# Side-chain swaps in a minibinder against a Dehalococcoidia acetyltransferase

## The starting design and its site

The starting design was a 65-residue helical minibinder, modelled against an acetyltransferase from a Dehalococcoidia bacterium.

Target: MAHKSAAVIATANPDLVLRRLVPAGPDWRLMARWLSDPRILEWWEGRDKPYDYERAAAKWSAAEIAQGHLDCRIMELAGSPIGYLQFFPVAKAEDYELDTAEKTWGIDLFIGEPGYWERGHGTAVVRAVVEHLLGNGAARVVIDPRVDNPRAIRTYEKVGFHKVKVLKEHEDHEGAKRDNWLMEIVAPD

Starting design: EIKVTNTKYSPEVLQYFIEISERYRKKYGDDKKAMKELKKYLKNYAKEDKELFDYAIEIRDKVFK

On binder helix 1, E12 lay against target P23, V13 against target V22 and P23, and Y16 against target R19 and V22. Binder E19 touched target A7 and formed a salt bridge with target R20, while binder R23 met target V8. On helix 2, binder Y41 hydrogen-bonded to target R19 and E76 and rested against target G79. Binder Y45, and L52 on helix 3, contacted target P26.

Nothing was measured in a laboratory: the structures were computed, and each effect was judged from the predicted interface. Each candidate carried one or more swaps in the binder and was compared with the parent sequence, the best design up to that point.

## Helix 1 and nearby positions

The first candidate, S10->D/Y16->W/E19->R/R23->F, was predicted to bind far worse and could not be placed reliably on the target. It enlarged the ring beside target R19 and V22 and reversed the charge facing target R20. Crowding and repulsion were both plausible, but no swap could be singled out.

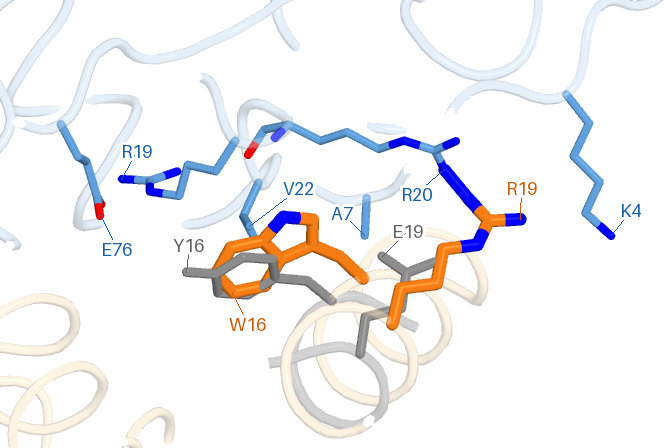
Y16->W and E19->R near target A7, R19, R20 and V22, with old side chains gray, new ones orange and target residues blue. Here and below, any dashes link polar atoms that lie close in one sampled model; only those that persist from model to model count as bonds in the text.

E12->D/E19->S/R23->Q/A46->M was also predicted to bind far worse, with no dependable binding mode. Serine could not keep the salt bridge to target R20, and the side chains facing target P23 and V8 were shortened as well.

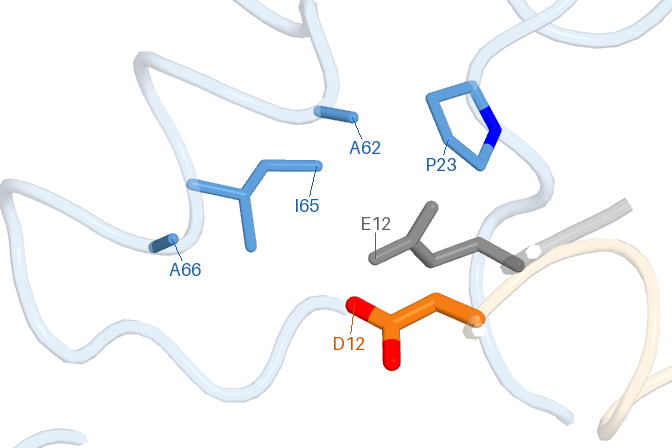
E12->D with target P23, A62, I65 and A66.

## Position 45 on helix 2

Y45->F was predicted to bind better and became the parent sequence. The tyrosine had rested on target P26, whereas the phenylalanine lay against target R19 and V22. Removing the hydroxyl probably let the ring settle against the valine and the hydrocarbon part of the arginine, a surface that binder Y16 also used.

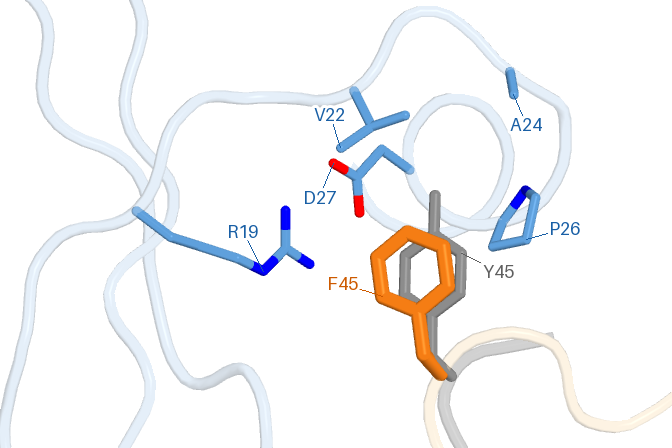
Y45->F among target R19, V22, A24, P26 and D27.

## The helix 1 face and the binder's loops

With E19->N, predicted binding was worse. Asparagine still touched target A7, but the salt bridge to target R20 was gone. This suggested that a shorter, neutral polar group could not stand in for the carboxylate.

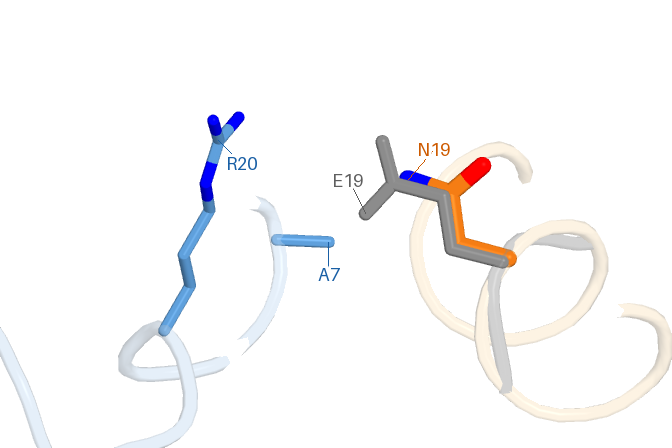
E19->N beside target A7 and R20.

The single swap Y16->K was predicted to bind far worse, leaving the binder's position uncertain. The tyrosine ring had covered target R19 and V22. Lysine offered no flat surface and brought positive charge toward the target's arginines, and either change could have disrupted the interface.

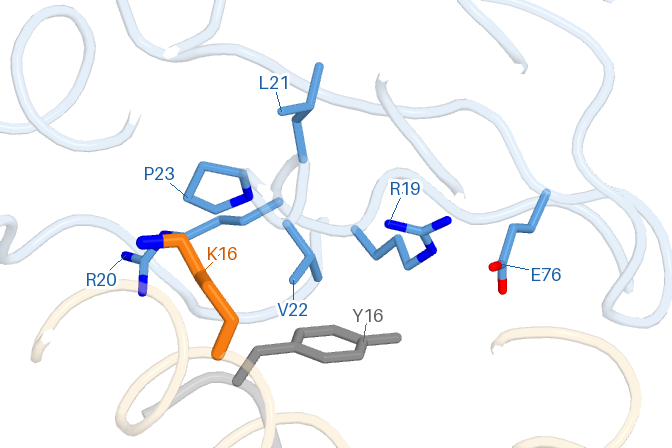
Y16->K near target R19, R20, V22, P23 and E76.

Far worse binding was predicted for E12->D/E19->Q/F45->D/D49->S, which yielded no reliable complex. The candidate neutralized the partner of target R20 and replaced the ring against target R19 and V22 with a small charged group. Aspartate is costly to shield from water, though its share of the loss was not isolated.

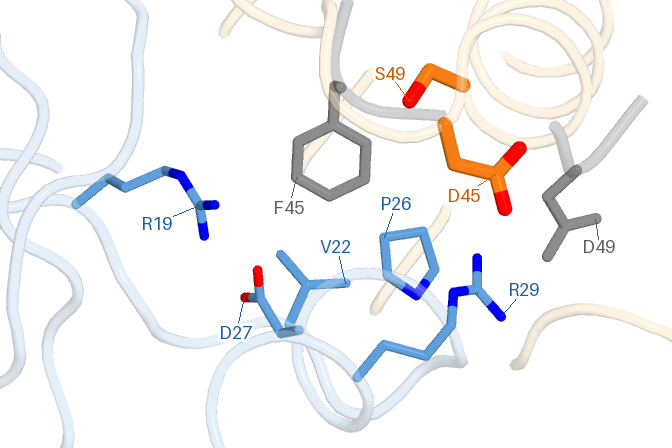
F45->D and D49->S laid onto the earlier design's pose, with target R19, V22, P26, D27 and R29.

S10->V, in a binder loop, was predicted to bind worse. Serine had only grazed target P23 and A62, while valine made firmer contact with A62. Binder Y16 also reached target A7, and binder E19 gained a hydrogen bond to its backbone. However, binder E12 left target P23, and binder Y41 lost its hydrogen bond to target R19. The branched side chain may have shifted the binder at a net cost.

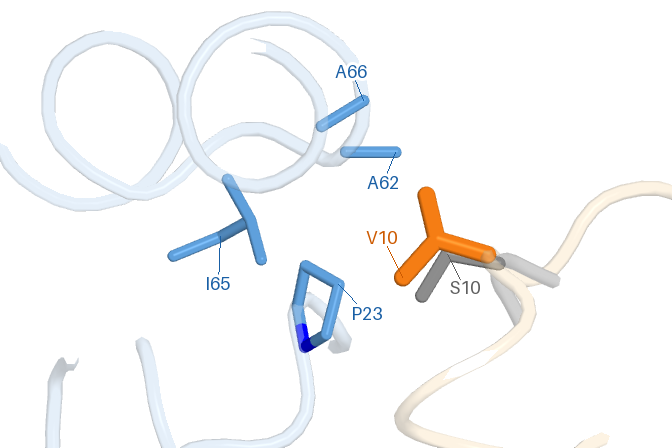
S10->V near target P23, A62, I65 and A66, with the old binder laid onto the new pose.

The candidate Q15->E/Y16->F/E48->D/I59->V was predicted to bind better, and all four swaps entered the parent sequence. Binder F16 kept the contacts with target R19 and V22 and added target A7, while binder E19 gained a hydrogen bond to the A7 backbone. Binder E15 brushed target R20, a compatible charge, and binder positions 48 and 59 had no lasting target contact before or after. A closer fit of helix 1 was plausible, but no single swap could be credited.

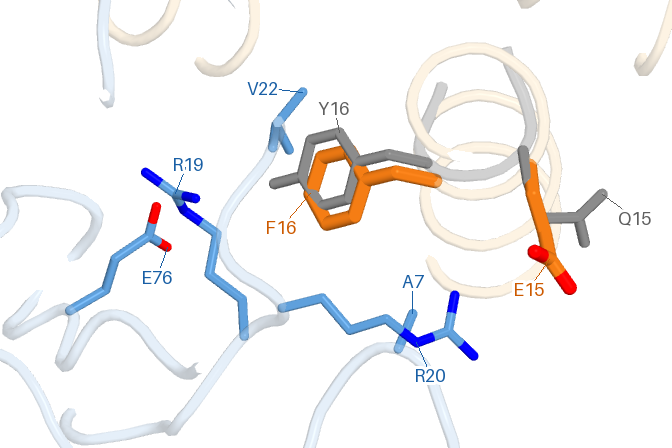
Y16->F and Q15->E with target A7, R19, R20, V22 and E76.

## Helix 2 near target V22 and P26

R23->Y/N44->G/F45->M/A46->L was predicted to bind about as well as the parent sequence and was not kept. Binder Y23 still met target V8, and binder M45 still covered target R19 and V22. Binder L46 and D49 gained contact with target P26. In exchange, the hydrogen bond from binder N44 to the target G79 backbone disappeared, as did the packing of binder E19 against target A7 and of binder L52 against target A24. Gains and losses may have cancelled.

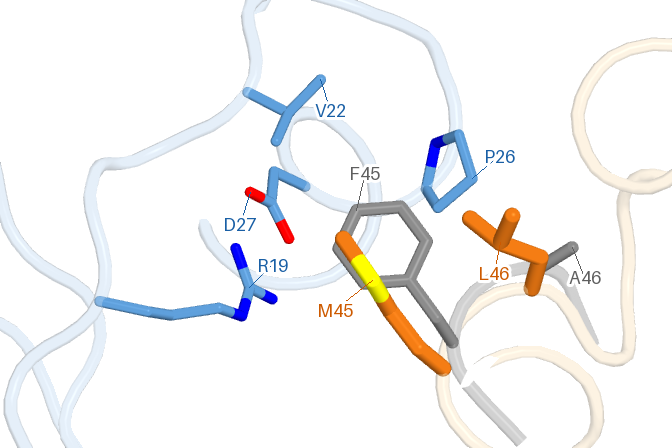
F45->M and A46->L beside target R19, V22, P26 and D27.

F45->L left predicted binding essentially unchanged, so phenylalanine stayed. Leucine touched target R19 but no longer V22, and binder E12 lost target P23. Meanwhile, binder F16 reached target R20, binder D49 met target P26, and the binder K47 backbone hydrogen-bonded to target R29. Position 45 evidently tolerated a nonpolar side chain without a ring.

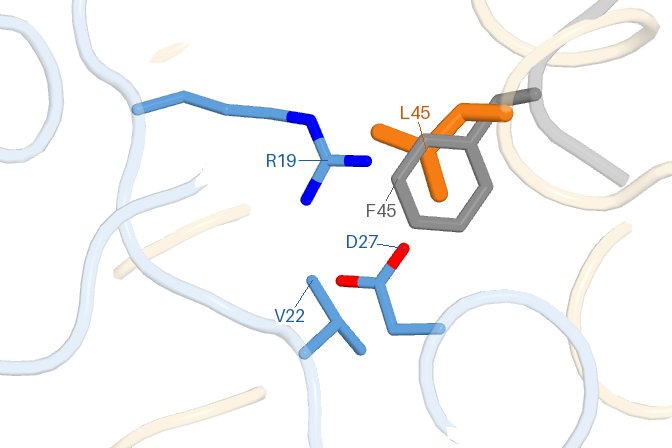
F45->L with target R19, V22 and D27.

## Helix 1 and position 41

V13->G was predicted to bind far worse, and the model found no convincing placement. Valine had fitted against target V22 and P23. Glycine removed that nonpolar contact entirely and may also have loosened helix 1.

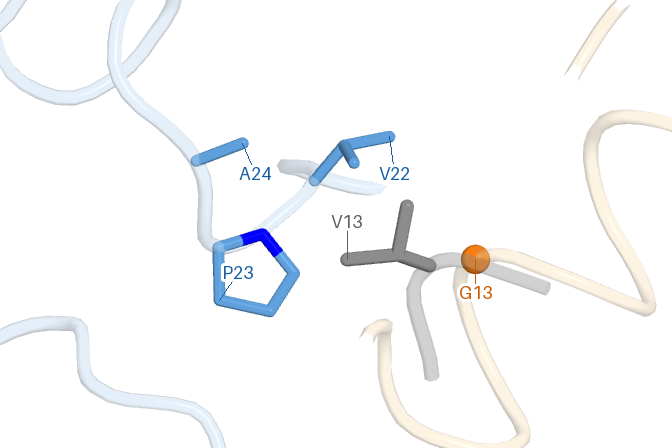
V13->G next to target V22, P23 and A24.

For E12->V/E19->V/R23->Q/N44->F, the prediction was again far worse binding, without a settled complex. Valine at binder position 19 could form neither the salt bridge to target R20 nor a side-chain hydrogen bond to target A7. Phenylalanine likewise could not replace the bond from binder N44 to target G79. The combined loss of polar pairings was a possible cause.

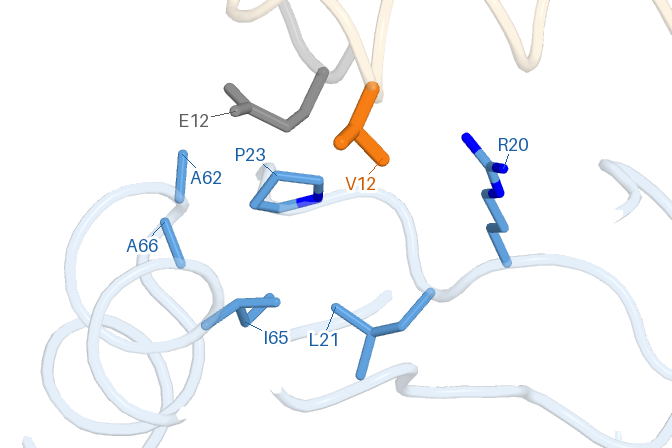
E12->V near target R20, P23, A62, I65 and A66.

S10->L/E19->D/R23->S/Y41->W was predicted to bind worse. Binder D19 formed salt bridges with target K4 and R20 but lost target A7, while binder L10 and S23 only skimmed target A62 and V8, respectively. Binder W41 hydrogen-bonded to target E76 and lay against target R19 without bonding to it. Binder F16 moved from target A7 and R19 to R20, binder E12 moved from target P23 to A62, and binder I20 reached target A7. Helix 1 appeared to have shifted, and keeping an acid at position 19 was not enough in this combination.

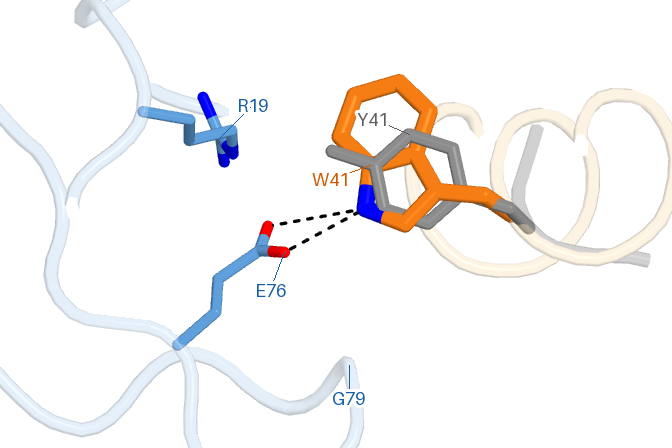
Y41->W with target R19, E76 and G79.

The swaps R23->K/Y41->R/F45->I/A46->R were predicted to bind far worse and gave no trustworthy arrangement. Both helix 2 rings near target R19 were removed. An arginine at binder position 41 might pair with target E76, but it could also repel target R19, whereas the tyrosine hydroxyl had bonded to both.

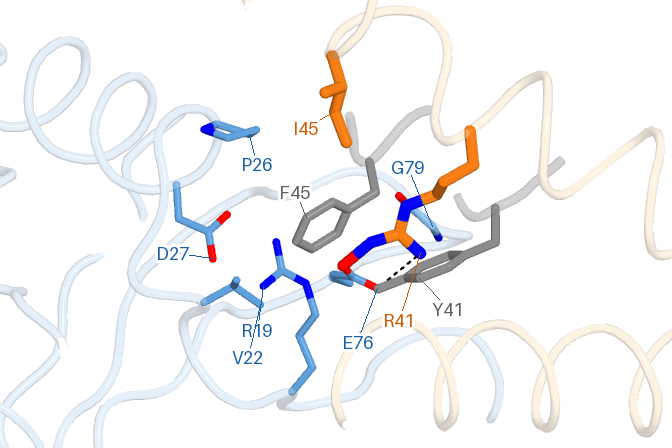
Y41->R and F45->I near target R19, V22, P26, D27, E76 and G79.

Predicted binding was far worse for E19->P/R23->L/Y41->E/D49->I, whose placement remained unresolved. It removed the acids paired with target R20 and R29, put a helix-breaking proline in helix 1, and introduced negative charge near target E76. Any of these could have contributed.

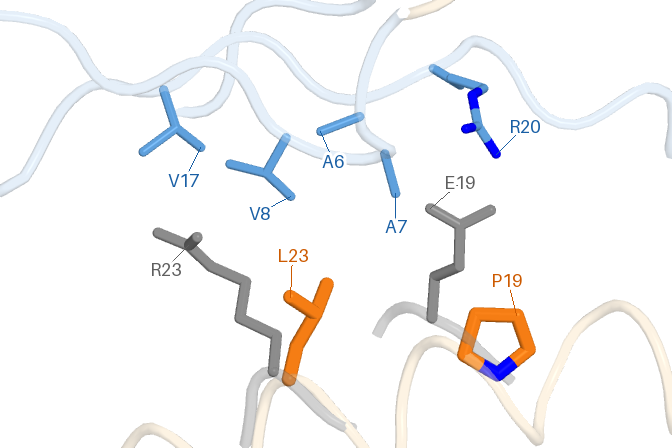
E19->P and R23->L laid onto the earlier design's pose, with target A6, A7, V8, V17 and R20.

## Around target A7, R20 and V22

V13->S was predicted to bind far worse. Serine made only faint contact with target V22 and P23. Binder E12 lost target P23, binder E19 lost its salt bridge to target R20, and binder Y41 lost its bond to target R19. New links from binder E15 and the E12 backbone to target R20, and from binder F16 to target V8, did not compensate. Together with the glycine result, this suggested that valine's nonpolar bulk held helix 1 in position.

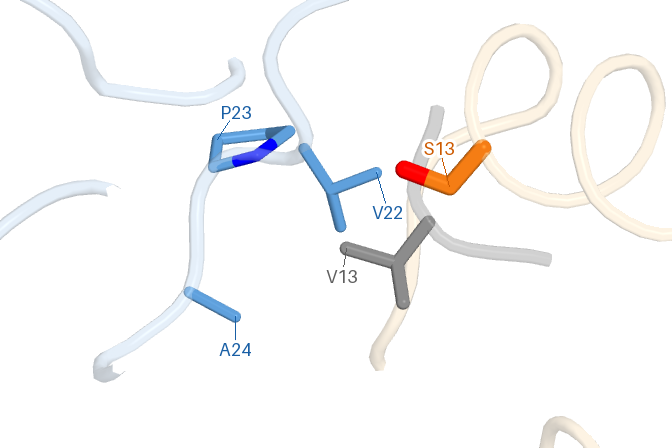
V13->S beside target V22, P23 and A24.

On its own, E19->R was predicted to bind worse. Arginine still touched target A7 but lost the hydrogen bond to its backbone, and like charges replaced the salt bridge with target R20. As with asparagine, losing the carboxylate was the likely cost. The drop was smaller than for the first candidate, which had included this swap on an earlier parent sequence.

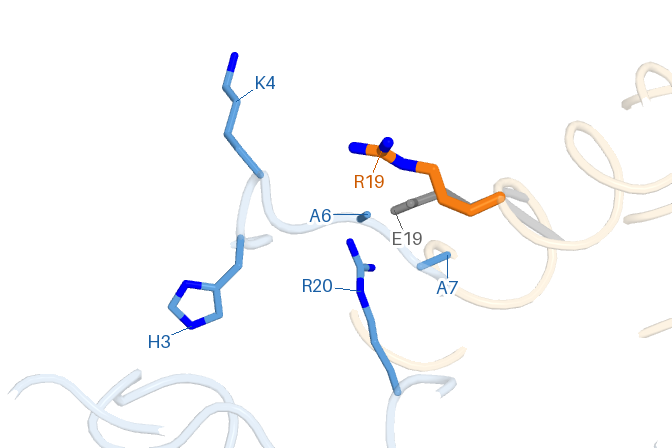
E19->R with target H3, K4, A6, A7 and R20.

E12->P/E19->M/Y41->G/L52->A was predicted to bind far worse, with no well-defined complex. Methionine had roughly glutamate's reach but no charge for target R20. Glycine erased the side-chain bonds to target R19 and E76, and alanine offered less surface to target A24 and P26. With all three binder helices altered, the cause could not be localized.

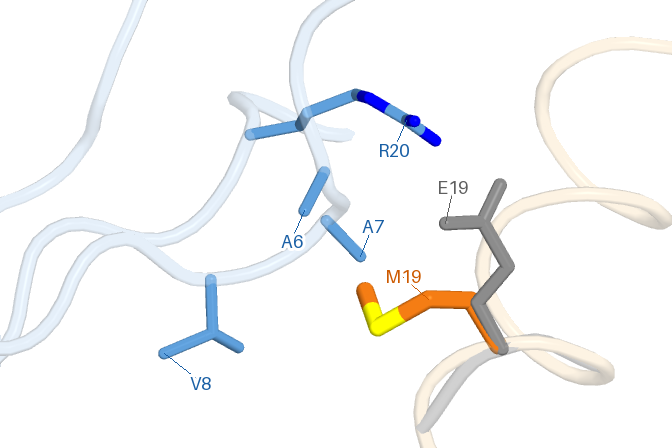
E19->M laid onto the earlier design's pose, with target A6, A7, V8 and R20.

## The final design

The best design overall carried Q15->E/Y16->F/Y45->F/E48->D/I59->V. It was predicted to bind far better than the starting design, and its interface was modelled with confidence.

Final design: EIKVTNTKYSPEVLEFFIEISERYRKKYGDDKKAMKELKKYLKNFAKDDKELFDYAIEVRDKVFK

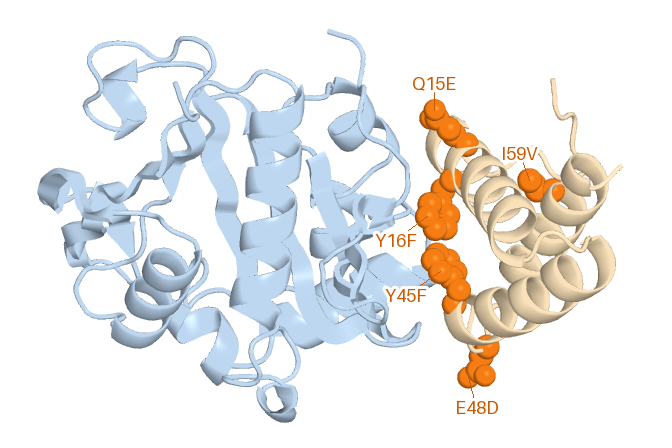
The whole final complex, with the target pale blue, the binder pale orange and side chains that differ from the start as orange spheres.

## What the target wants from a binder

The predictions favored nonpolar cover over target V22, P23 and the hydrocarbon part of R19. Binder position 13 needed a side chain with valine's bulk, and position 16 was best served by an aromatic ring, phenylalanine in the final design. At binder position 45, phenylalanine was preferred to tyrosine, while leucine and, in one combination, methionine were tolerated.

Around this patch, the predictions favored glutamate at binder position 19, which reached both target R20 and the A7 backbone. Every candidate that replaced it was predicted to bind worse. Binder Y41 bridged target R19 and E76, although it was only ever swapped alongside other residues. Binder E12, R23, N44, D49 and L52 supplied outer contacts whose individual worth was not isolated.

The swaps to avoid, according to the predictions, were glycine or serine at binder position 13, lysine at 16, a neutral or positive residue at 19, and valine at 10, where a new local contact came with losses elsewhere in the interface.